# Substitutions in an antibody Fv against a Chitinimonas DUF6488 family protein

Target, a DUF6488 family protein from Chitinimonas or possibly one domain of it (residues unprefixed): MKLWKQTLIGTLFALSTLAAHAHGNHGDEEPISKDGATARGNKVIEMLVDSKKLQLSWKMTSAKEISSRDTPNGPVWVVSYQNPAESDTAKRTLYIFLDDVGNYLGANHTGTL

Starting Fv (heavy chain H: and light chain L:, each numbered sequentially): VH: EVQLQESGPSLVKPSQTLSLTCSVTGDSSKKSAWSWIRKFPGNKLEYMGYITKKGKGGYHPSLKSRISITRDTSKNQHYLQLSSVTTEDTATYYCANLHRGYWGEGTLVTVSA VL: DIVLTQSPATLSVTPGDSVSLSCRASQSVFNLLHWYQQKSHESPRLLIKYGSKLASGIPSRFSGSGSGTDFTLSINSVETEDFGMYFCQQGLLPPFTFGGGTKLEIK

Co-folded model of the target and the binder:
């Protein structure tokens, strides 16, 4: 078991416990900033490369566009990356989706969540 | 504690505009999003749309030509207007903060000639 | 629109039984799937957010699992106050649709 998986599990328990002690303030955590979302997106790139889900060349990319979509269930951050080293043009843009506090939700090449 | 209360007419004639108010108490958050949801006879829920305290929002595409959601932040109130109603708009209407899990009590609106 | 299909439509059980309710999305919603309970003459209540996170004040007999397209709400040892409607809702893309619901009723 990789260390970061256990750390994420422990972090989730701590966050859930803290939210319970905060008298139902589960949605009161402040959203991360645009810069925070960029930093989290970069971390996700590293994670996906390390787990062999992306080519190593993706580590050399930087965020191209950062936006948020306001949703009634909270904001969703979208951080895009572009990698000209990908031979498949449909896979040259990667969109990383984060929740309002920066937790990784998923990624795809279409930008449609 | 956050509380939501819907108010407005319980009977509306076809072709008229349905207008409802959601009054919110106990919410100090400046980043809340407030949704309108309706429940049809037969227990089907339909998401209608939302608005934030900053005035950003979105509507269900099938309602987009008939719906308006607005707010008055000084009164902590949010408003639903649905134009050109038919008997198929008969439903219980709720306002909600889906992110934090708060719902109003709901108000039944009947559209009848 | 993302269609959420809930099954079964009705589930008749005796208090003390353990049950599972299904919600299937027409496309991946990742973990942006939330569960609500609505008892007769009450407003909906948030049970589970993000597929598996128990909402504040919800008893631990409720749990959620799944990601992508297939999601399950589980109730371990149903209590008499649990009877009512259960809805899933996706928070990924507008319109942020609800499922058709599952009615949990006493056998």
């Amino acid at each position: 078991m990789k260390l970061w998986k256990q750390t994420l599990i422990g972090t989730l328990f701590a966050l859930s416990t803290l939210a319970a002690h905060a008298h139902g303030n589960h949605g009161d955590e402040e959203p991360i900033s645009k810069d925070g979302a960029t930093a989290r997106g970069n971390k996700v790139i590293e994670m996906l490369v390390d787990s062999k889900k992306l080519q190593l060349s993706w580590k050399m990319t930087s965020a191209k566009e950062i936006s948020s979509r306001d949703t009634p269930n909270g904001p969703v951050w979208v951080v895009s990356y572009q990698n000209p080293a990908e031979s498949d043009t449909a896979k040259r843009t990667l969109y990383i989706f984060l929740d309002d506090v920066g937790n990784y939700l998923g990624a795809n090449h279409t930008g449609t969540l | 504690e956050v509380q939501l209360q819907e108010s407005g007419p319980s009977l509306v004639k076809p072709s008229q505009t349905l207008s409802l108010t959601c009054s919110v108490t106990g919410d100090s958050s400046k980043k809340s999003a407030w949704s309108w949801i309706r429940k049809f006879p037969g227990n089907k829920l339909e998401y209608m749309g939302y608005i934030t305290k900053k005035g950003k929002g979105g509507y269900h595409p099938s309602l987009k030509s008939r719906i308006s959601i607005t707010r008055d932040t000084s009164k902590n109130q949010h408003y639903l207007q649905l134009s050109s109603v038919t008997t198929e708009d008969t439903a219980t209407y709720y306002c909600a903060n889906l992110h934090r899990g708060y719902w109003g009590e709901g108000t039944l609106v009947t559209v009848s000639a | 629109d993302i269609v959420l299909t809930q099954s079964p439509a009705t589930l008749s059980v005796t208090p003390g039984d353990s049950v599972s309710l299904s919600c299937r999305a027409s496309q991946s919603v990742f973990n942006l799937l939330h569960w609500y309970q609505q008892k007769s003459h009450e407003s909906p209540r948030l049970l589970i957010k993000y597929g598996s996170k128990l909402a504040s004040g919800i008893p631990s007999r409720f749990s959620g699992s799944g990601s992508g397209t297939d999601f399950t709400l589980s109730i371990n040892s149903v209590e008499t106050e649990d009877f009512g409607m259960y809805f899933c809702q996706q928070g990924l893309l507008p319109p942020f649709t609800f499922g058709g619901g599952t009615k949990l009723e006493i056998k």

All structures and effects on binding described here are computational predictions, not laboratory measurements.

## L:L92K

By the model's reckoning, the L:L92K variant binds about as well as the starting sequence. Neither is placed reliably on the target, so no contacts explain how leucine and lysine compare at this CDR-L3 position. The starting sequence remains the parent.

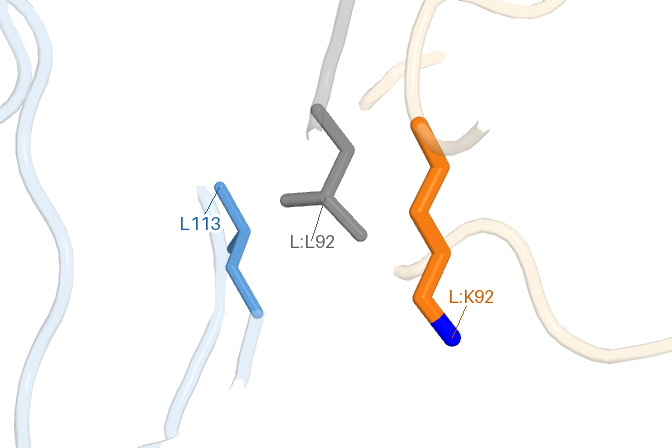
L:L92K near target L113, with the old side chain in gray, the new one in orange and target residues in blue. These views use one predicted model apiece and draw its polar contacts as dashes; some don't hold up in repeat predictions, and the text doesn't count them.

## H:A33L

Per the model, H:A33L probably enhances recognition of the target. A defined binding mode emerges, with the CDR-H1 leucine resting against D70, T71 and P72. It likely supplies nonpolar surface that alanine is too short to offer. This variant becomes the parent sequence.

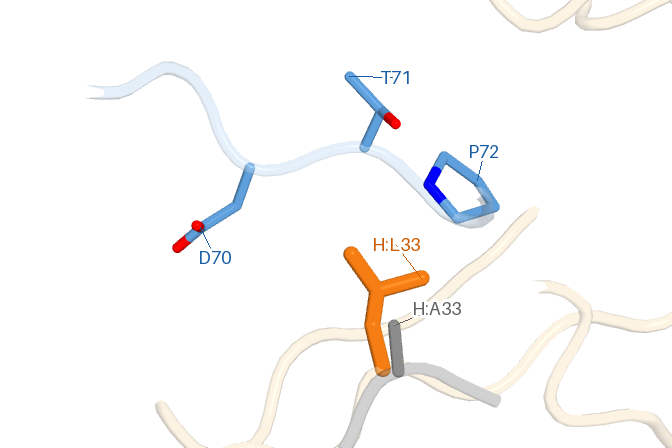
H:A33L with target D70, T71 and P72, the old binder superposed on the new pose.

## H:S35K

Here H:S35K sharply lowers predicted binding and is discarded. The CDR-H1 serine only grazes P72, yet with lysine the model cannot settle on a binding mode. The site may lack room for a long, charged side chain.

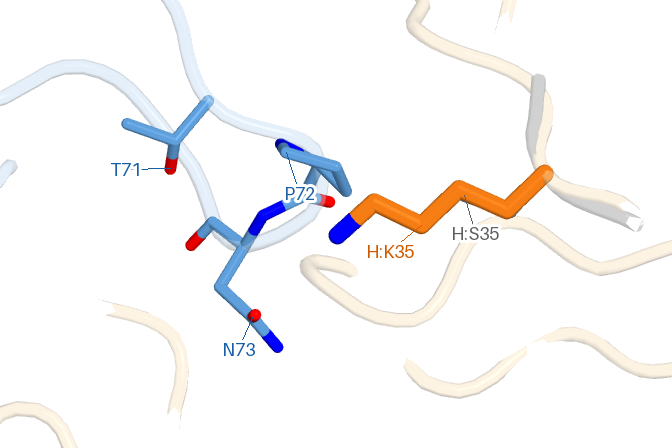
H:S35K superposed on the parent pose, with target T71, P72 and N73.

## H:L33Q and L:L92I

The model rates the H:L33Q, L:L92I variant a weaker binder than the parent sequence, which is retained. In the parent, H:L33 covers D70 to P72, while L:L92 contacts target L113 and hydrogen-bonds to R69 through the backbone. The variant's placement is uncertain. Either glutamine's polarity or isoleucine's branching near the backbone could be responsible.

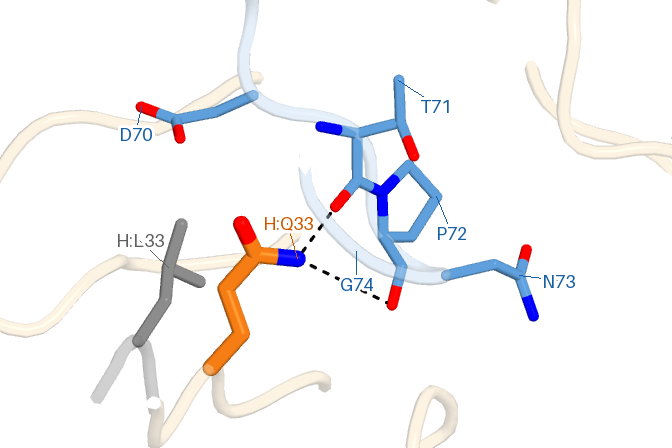
H:L33Q with target residues D70 to G74.

## H:H99R

Per the model, H:H99R probably improves recognition. Like histidine, the CDR-H3 arginine forms a backbone-to-backbone hydrogen bond with P72 and lies against N73 and G74. It also replaces the hydrogen bond to D100 with a salt bridge, reaches P31 and hydrogen-bonds to the E29 backbone. Its length and positive charge appear to suit this acidic patch, and it enters the parent sequence.

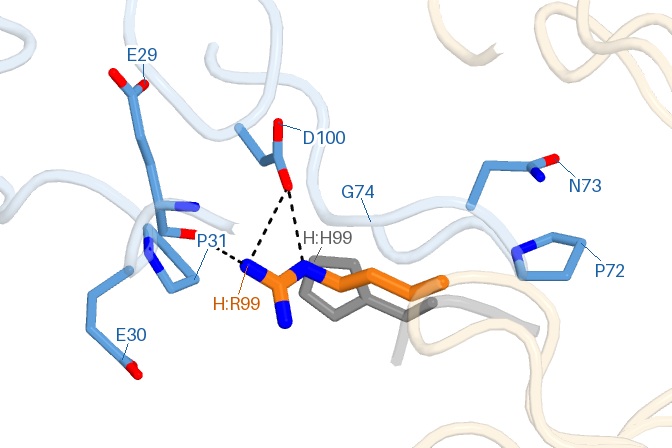
H:H99R with target E29 to P31, P72 to G74 and D100.

## L:L32D and L:L92E

Here L:L32D with L:L92E greatly reduces predicted binding, and neither is kept. The parent's L:L32, in CDR-L1, touches target L105, and L:L92 touches target L113. With both made acidic, no dependable complex emerges. Placing carboxylates against leucines is plausibly costly, although the two effects cannot be separated.

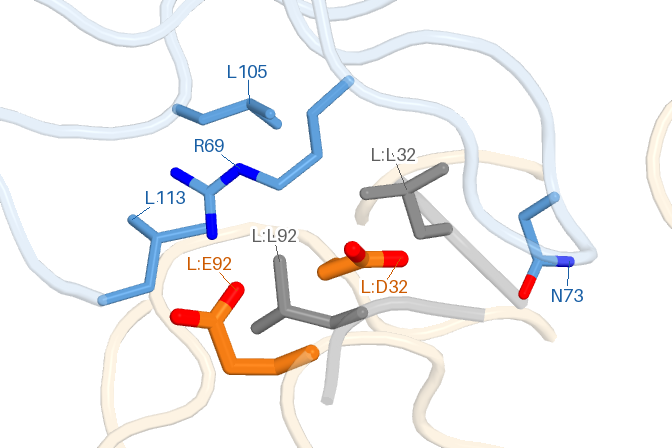
L:L32D and L:L92E with target R69, N73, L105 and L113.

## H:L33N and L:F96D

By the model's reckoning, the H:L33N, L:F96D variant is a far weaker binder than the parent sequence and is dropped. H:L33 and the CDR-L3 residue L:F96 both meet T71 and P72, whereas the variant has no well-defined position. Together, the polar replacements probably strip this stretch of its hydrophobic cover.

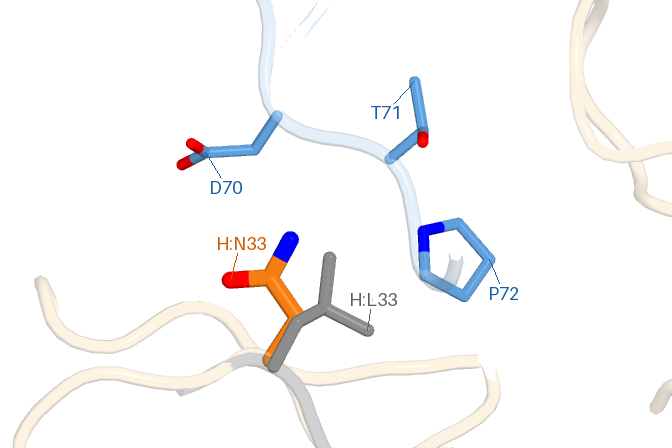
H:L33N superposed on the parent pose, with target D70, T71 and P72.

## H:S35W and L:N31Y

Per the model, H:S35W with L:N31Y probably impairs recognition severely, so the parent stands. H:S35 lies at the edge of P72, and L:N31, in CDR-L1, contacts F13. The variant cannot be positioned reliably. Crowding at H:35 would agree with the lysine result, but the tyrosine may also contribute.

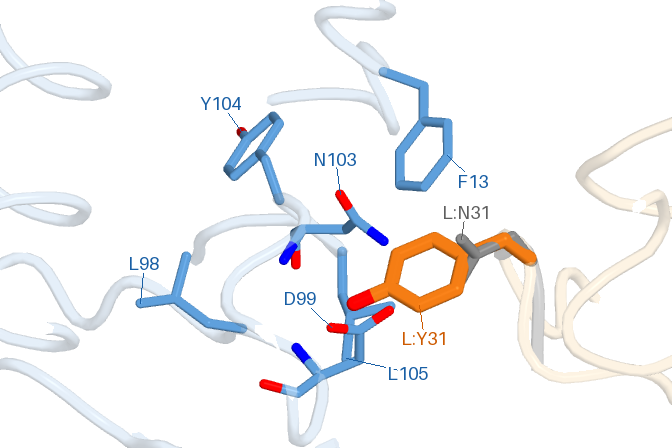
L:N31Y superposed on the parent pose, with target F13, L98, D99 and N103 to L105.

## H:L98D

Here H:L98D causes a large fall in predicted binding and is rejected. The CDR-H3 leucine sits against P72, and aspartate leaves the binding mode unresolved. A carboxylate is likely a poor partner for the nonpolar proline ring.

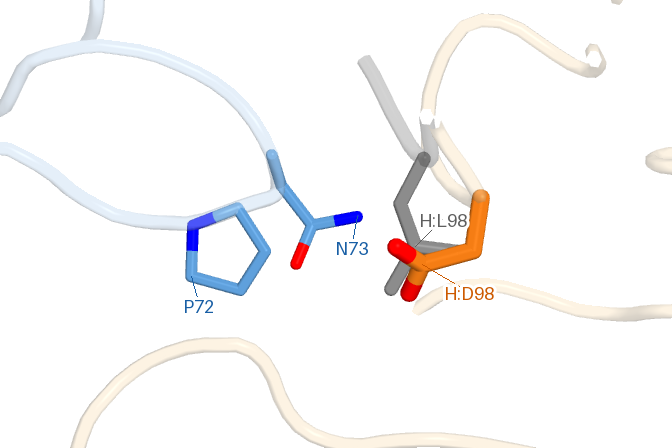
H:L98D superposed on the parent pose, with target P72 and N73.

## H:L98S

The model judges the H:L98S variant a much weaker binder than the parent sequence, and leucine stays. Serine is uncharged, yet it too gives no reliable arrangement in place of the P72 contact. This suggests that lost hydrophobic bulk matters even without an added charge.

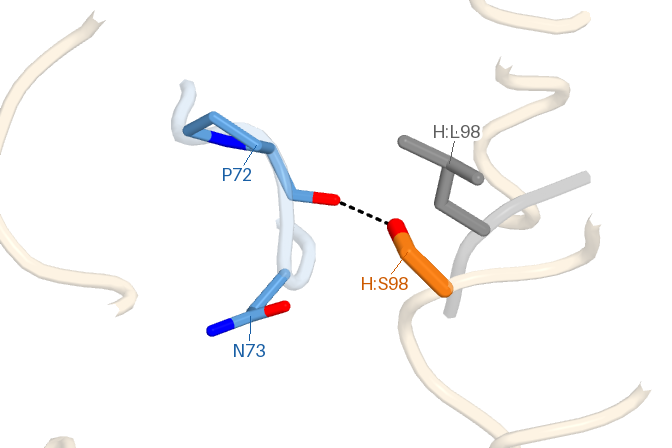
H:L98S with target P72 and N73.

## H:R99P

Per the model, H:R99P probably weakens recognition greatly, and it is not adopted. Arginine bonds to the P72 backbone and pairs with D100, while the proline variant has no trustworthy placement. Proline lacks both the charge and a backbone NH, and may also distort CDR-H3.

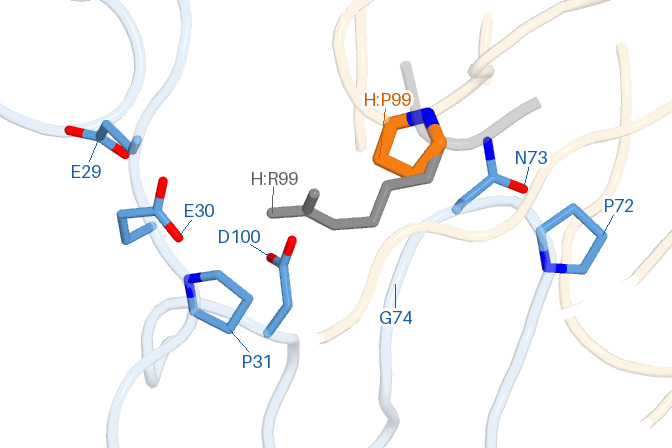
H:R99P with target E29 to P31, P72 to G74 and D100.

## H:L98Y

Here H:L98Y lowers predicted binding steeply and is set aside. Tyrosine offers ample surface to replace leucine against P72, but the complex becomes ill-defined. Taken with aspartate and serine, this points to a site that needs nonpolar character in a leucine-like size and shape.

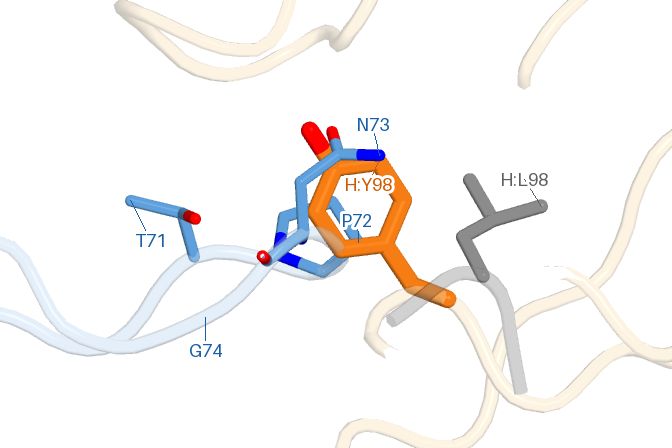
H:L98Y superposed on the parent pose, with target T71 to G74.

## L:K49Y

By the model's reckoning, the L:K49Y variant is a weaker binder than the parent sequence. This framework lysine forms a salt bridge with D28, whereas tyrosine leans on target H26. The Fv shifts: H:R99 leaves P31 and gains contact and a hydrogen bond with target H26, and L:F30 reaches G106. These gains apparently fail to offset the lost interactions, and lysine is retained.

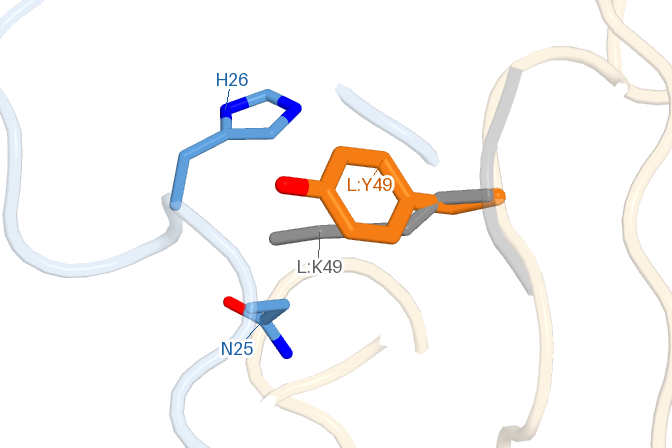
L:K49Y with target N25 and H26, the old binder superposed on the new pose.

## L:F30W and L:F96L

Per the model, L:F30W with L:F96L probably harms recognition substantially, leaving the parent unchanged. L:F30, in CDR-L1, lies against target L105 and L113, and L:F96 against T71 and P72. Both replacements are hydrophobic, yet no clear binding mode remains. Tryptophan may be too large, leucine may cover the proline poorly, or both.

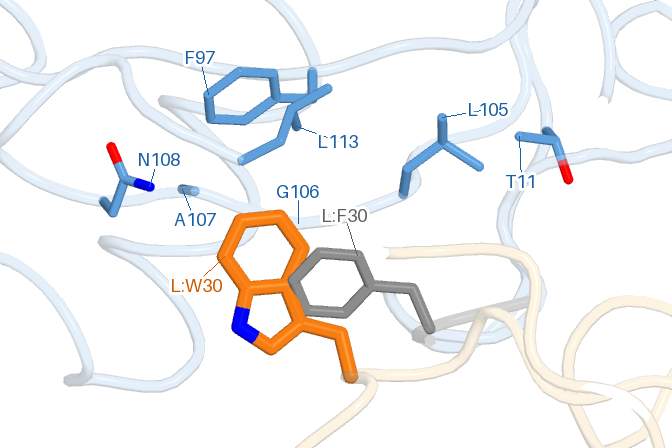
L:F30W with target T11, F97, L105 to N108 and L113.

## H:R99L

Here H:R99L markedly reduces predicted binding and is not kept. Leucine could still make the backbone bond to P72, but the variant finds no reliable placement. Unlike histidine and arginine, it offers D100 no polar partner, which suggests that the side chain's interaction matters in its own right.

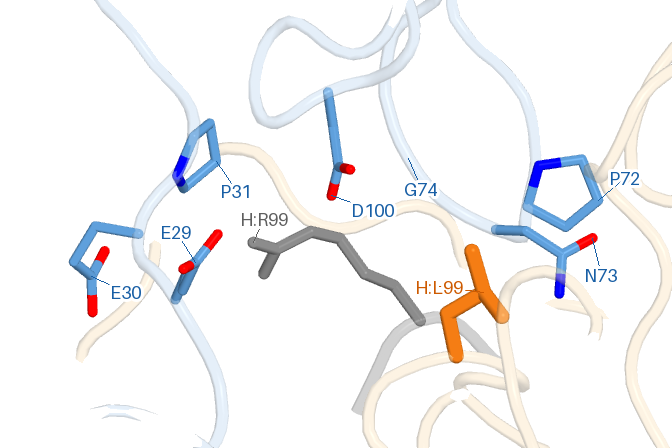
H:R99L superposed on the parent pose, with target E29 to P31, P72 to G74 and D100.

## L:F30L and L:F96Y

The model rates the L:F30L, L:F96Y variant a stronger binder than the parent sequence, and both substitutions are carried forward. L:L30 keeps target L105 but releases L113, while L:Y96 preserves the aromatic contact with T71 and P72. The Fv moves, and H:L33 loses D70. The contacts do not explain the gain, and neither substitution can be credited alone.

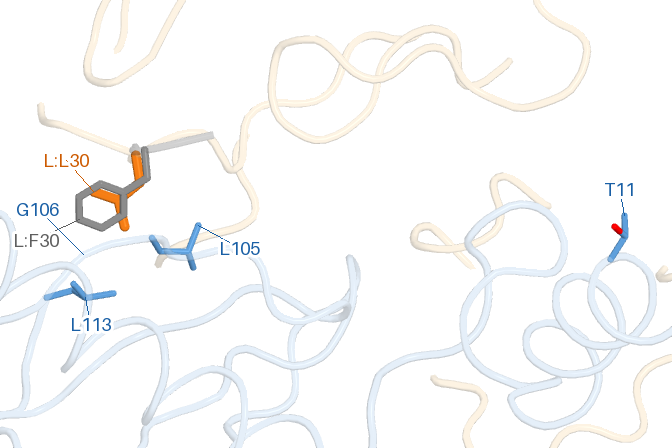
L:F30L with target T11, L105, G106 and L113.

## L:L92F

Per the model, L:L92F probably enhances recognition greatly. Phenylalanine keeps the contact with target L113 and adds F97, although the backbone hydrogen bond to R69 is lost. As the Fv shifts, H:Y50 meets P72, H:L98 meets N73, and H:R99 gains P75 while giving up its bond to E29. The larger ring seems to fill the hydrophobic patch better and may improve the fit of the heavy chain. This variant becomes the parent sequence.

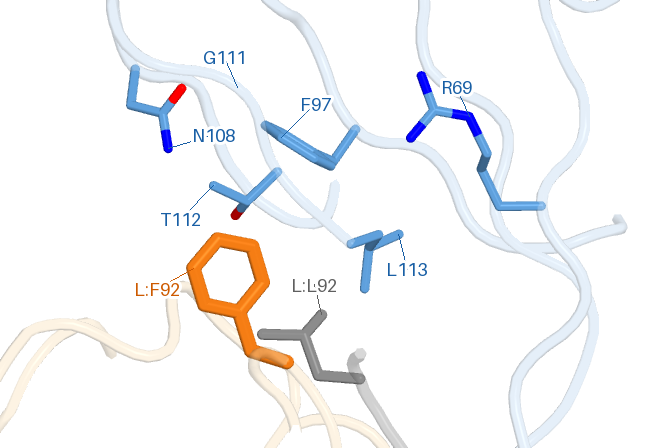
L:L92F with target R69, F97, N108 and G111 to L113.

## H:R99H and L:N31V

Here H:R99H with L:N31V strongly lowers predicted binding, and the parent is retained. Histidine keeps the P72 backbone bond and the N73 and G74 contacts, but loses P75 and exchanges the D100 salt bridge for a hydrogen bond. Valine still touches target L105, without the backbone-to-backbone bond made by L:N31. The Fv shifts and L:F92 loses F97. The earlier comparison at H:99 implicates histidine, though valine may share the cost.

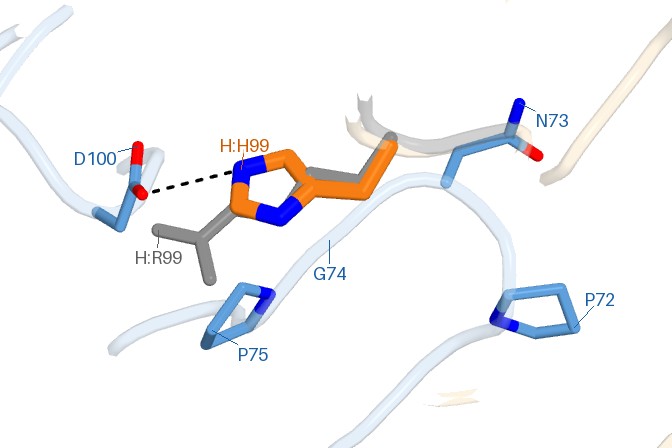
H:R99H with target P72 to P75 and D100, the old binder superposed on the new pose.

## The resulting design and the target's preferences

The best design carries H:A33L, H:H99R, L:F30L, L:L92F and L:F96Y. It is predicted to bind far better than the starting Fv, with a confidently modelled interface.

Final sequence: VH: EVQLQESGPSLVKPSQTLSLTCSVTGDSSKKSLWSWIRKFPGNKLEYMGYITKKGKGGYHPSLKSRISITRDTSKNQHYLQLSSVTTEDTATYYCANLRRGYWGEGTLVTVSA VL: DIVLTQSPATLSVTPGDSVSLSCRASQSVLNLLHWYQQKSHESPRLLIKYGSKLASGIPSRFSGSGSGTDFTLSINSVETEDFGMYFCQQGFLPPYTFGGGTKLEIK

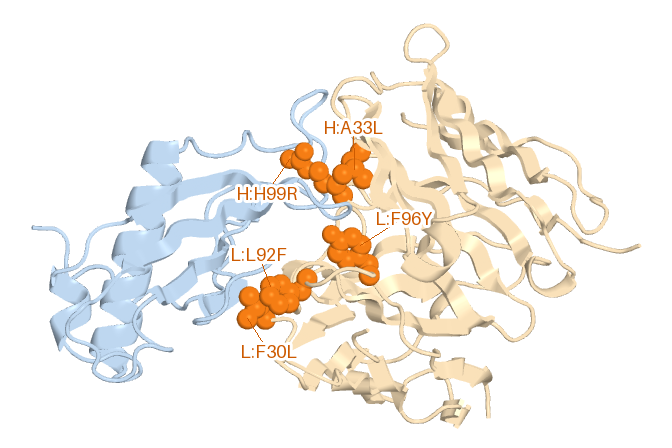
The final complex, with the target in pale blue, the binder in pale orange and side chains that differ from the start as orange spheres.

The predictions favor a nonpolar enclosure for target P72, formed by H:L33, H:Y47, H:Y50, H:L98 and L:Y96. Leucine is the best residue tried at H:33 and H:98, and the better designs keep an aromatic ring at L:96 and a small serine at H:35. The neighboring N73 takes polar partners, hydrogen-bonding with L:Q89 and, through its backbone, with L:Y50. At H:99, arginine is preferred, combining the P72 backbone bond with a salt bridge to D100.

A second, hydrophobic patch calls for phenylalanine at L:92, against target F97 and L113. Around it, L:L30 meets F97 and G106, L:L32 meets L105, L:L93 meets T112, and L:N31 pairs with the L105 backbone.

The predictions argue against lysine at H:35, small polar residues or tyrosine at H:98, proline or leucine at H:99, and tyrosine in place of L:K49. On the weaker evidence of paired substitutions, they also disfavor polar residues at H:33, tryptophan at H:35 or L:30, and acidic residues at L:32, L:92 and L:96.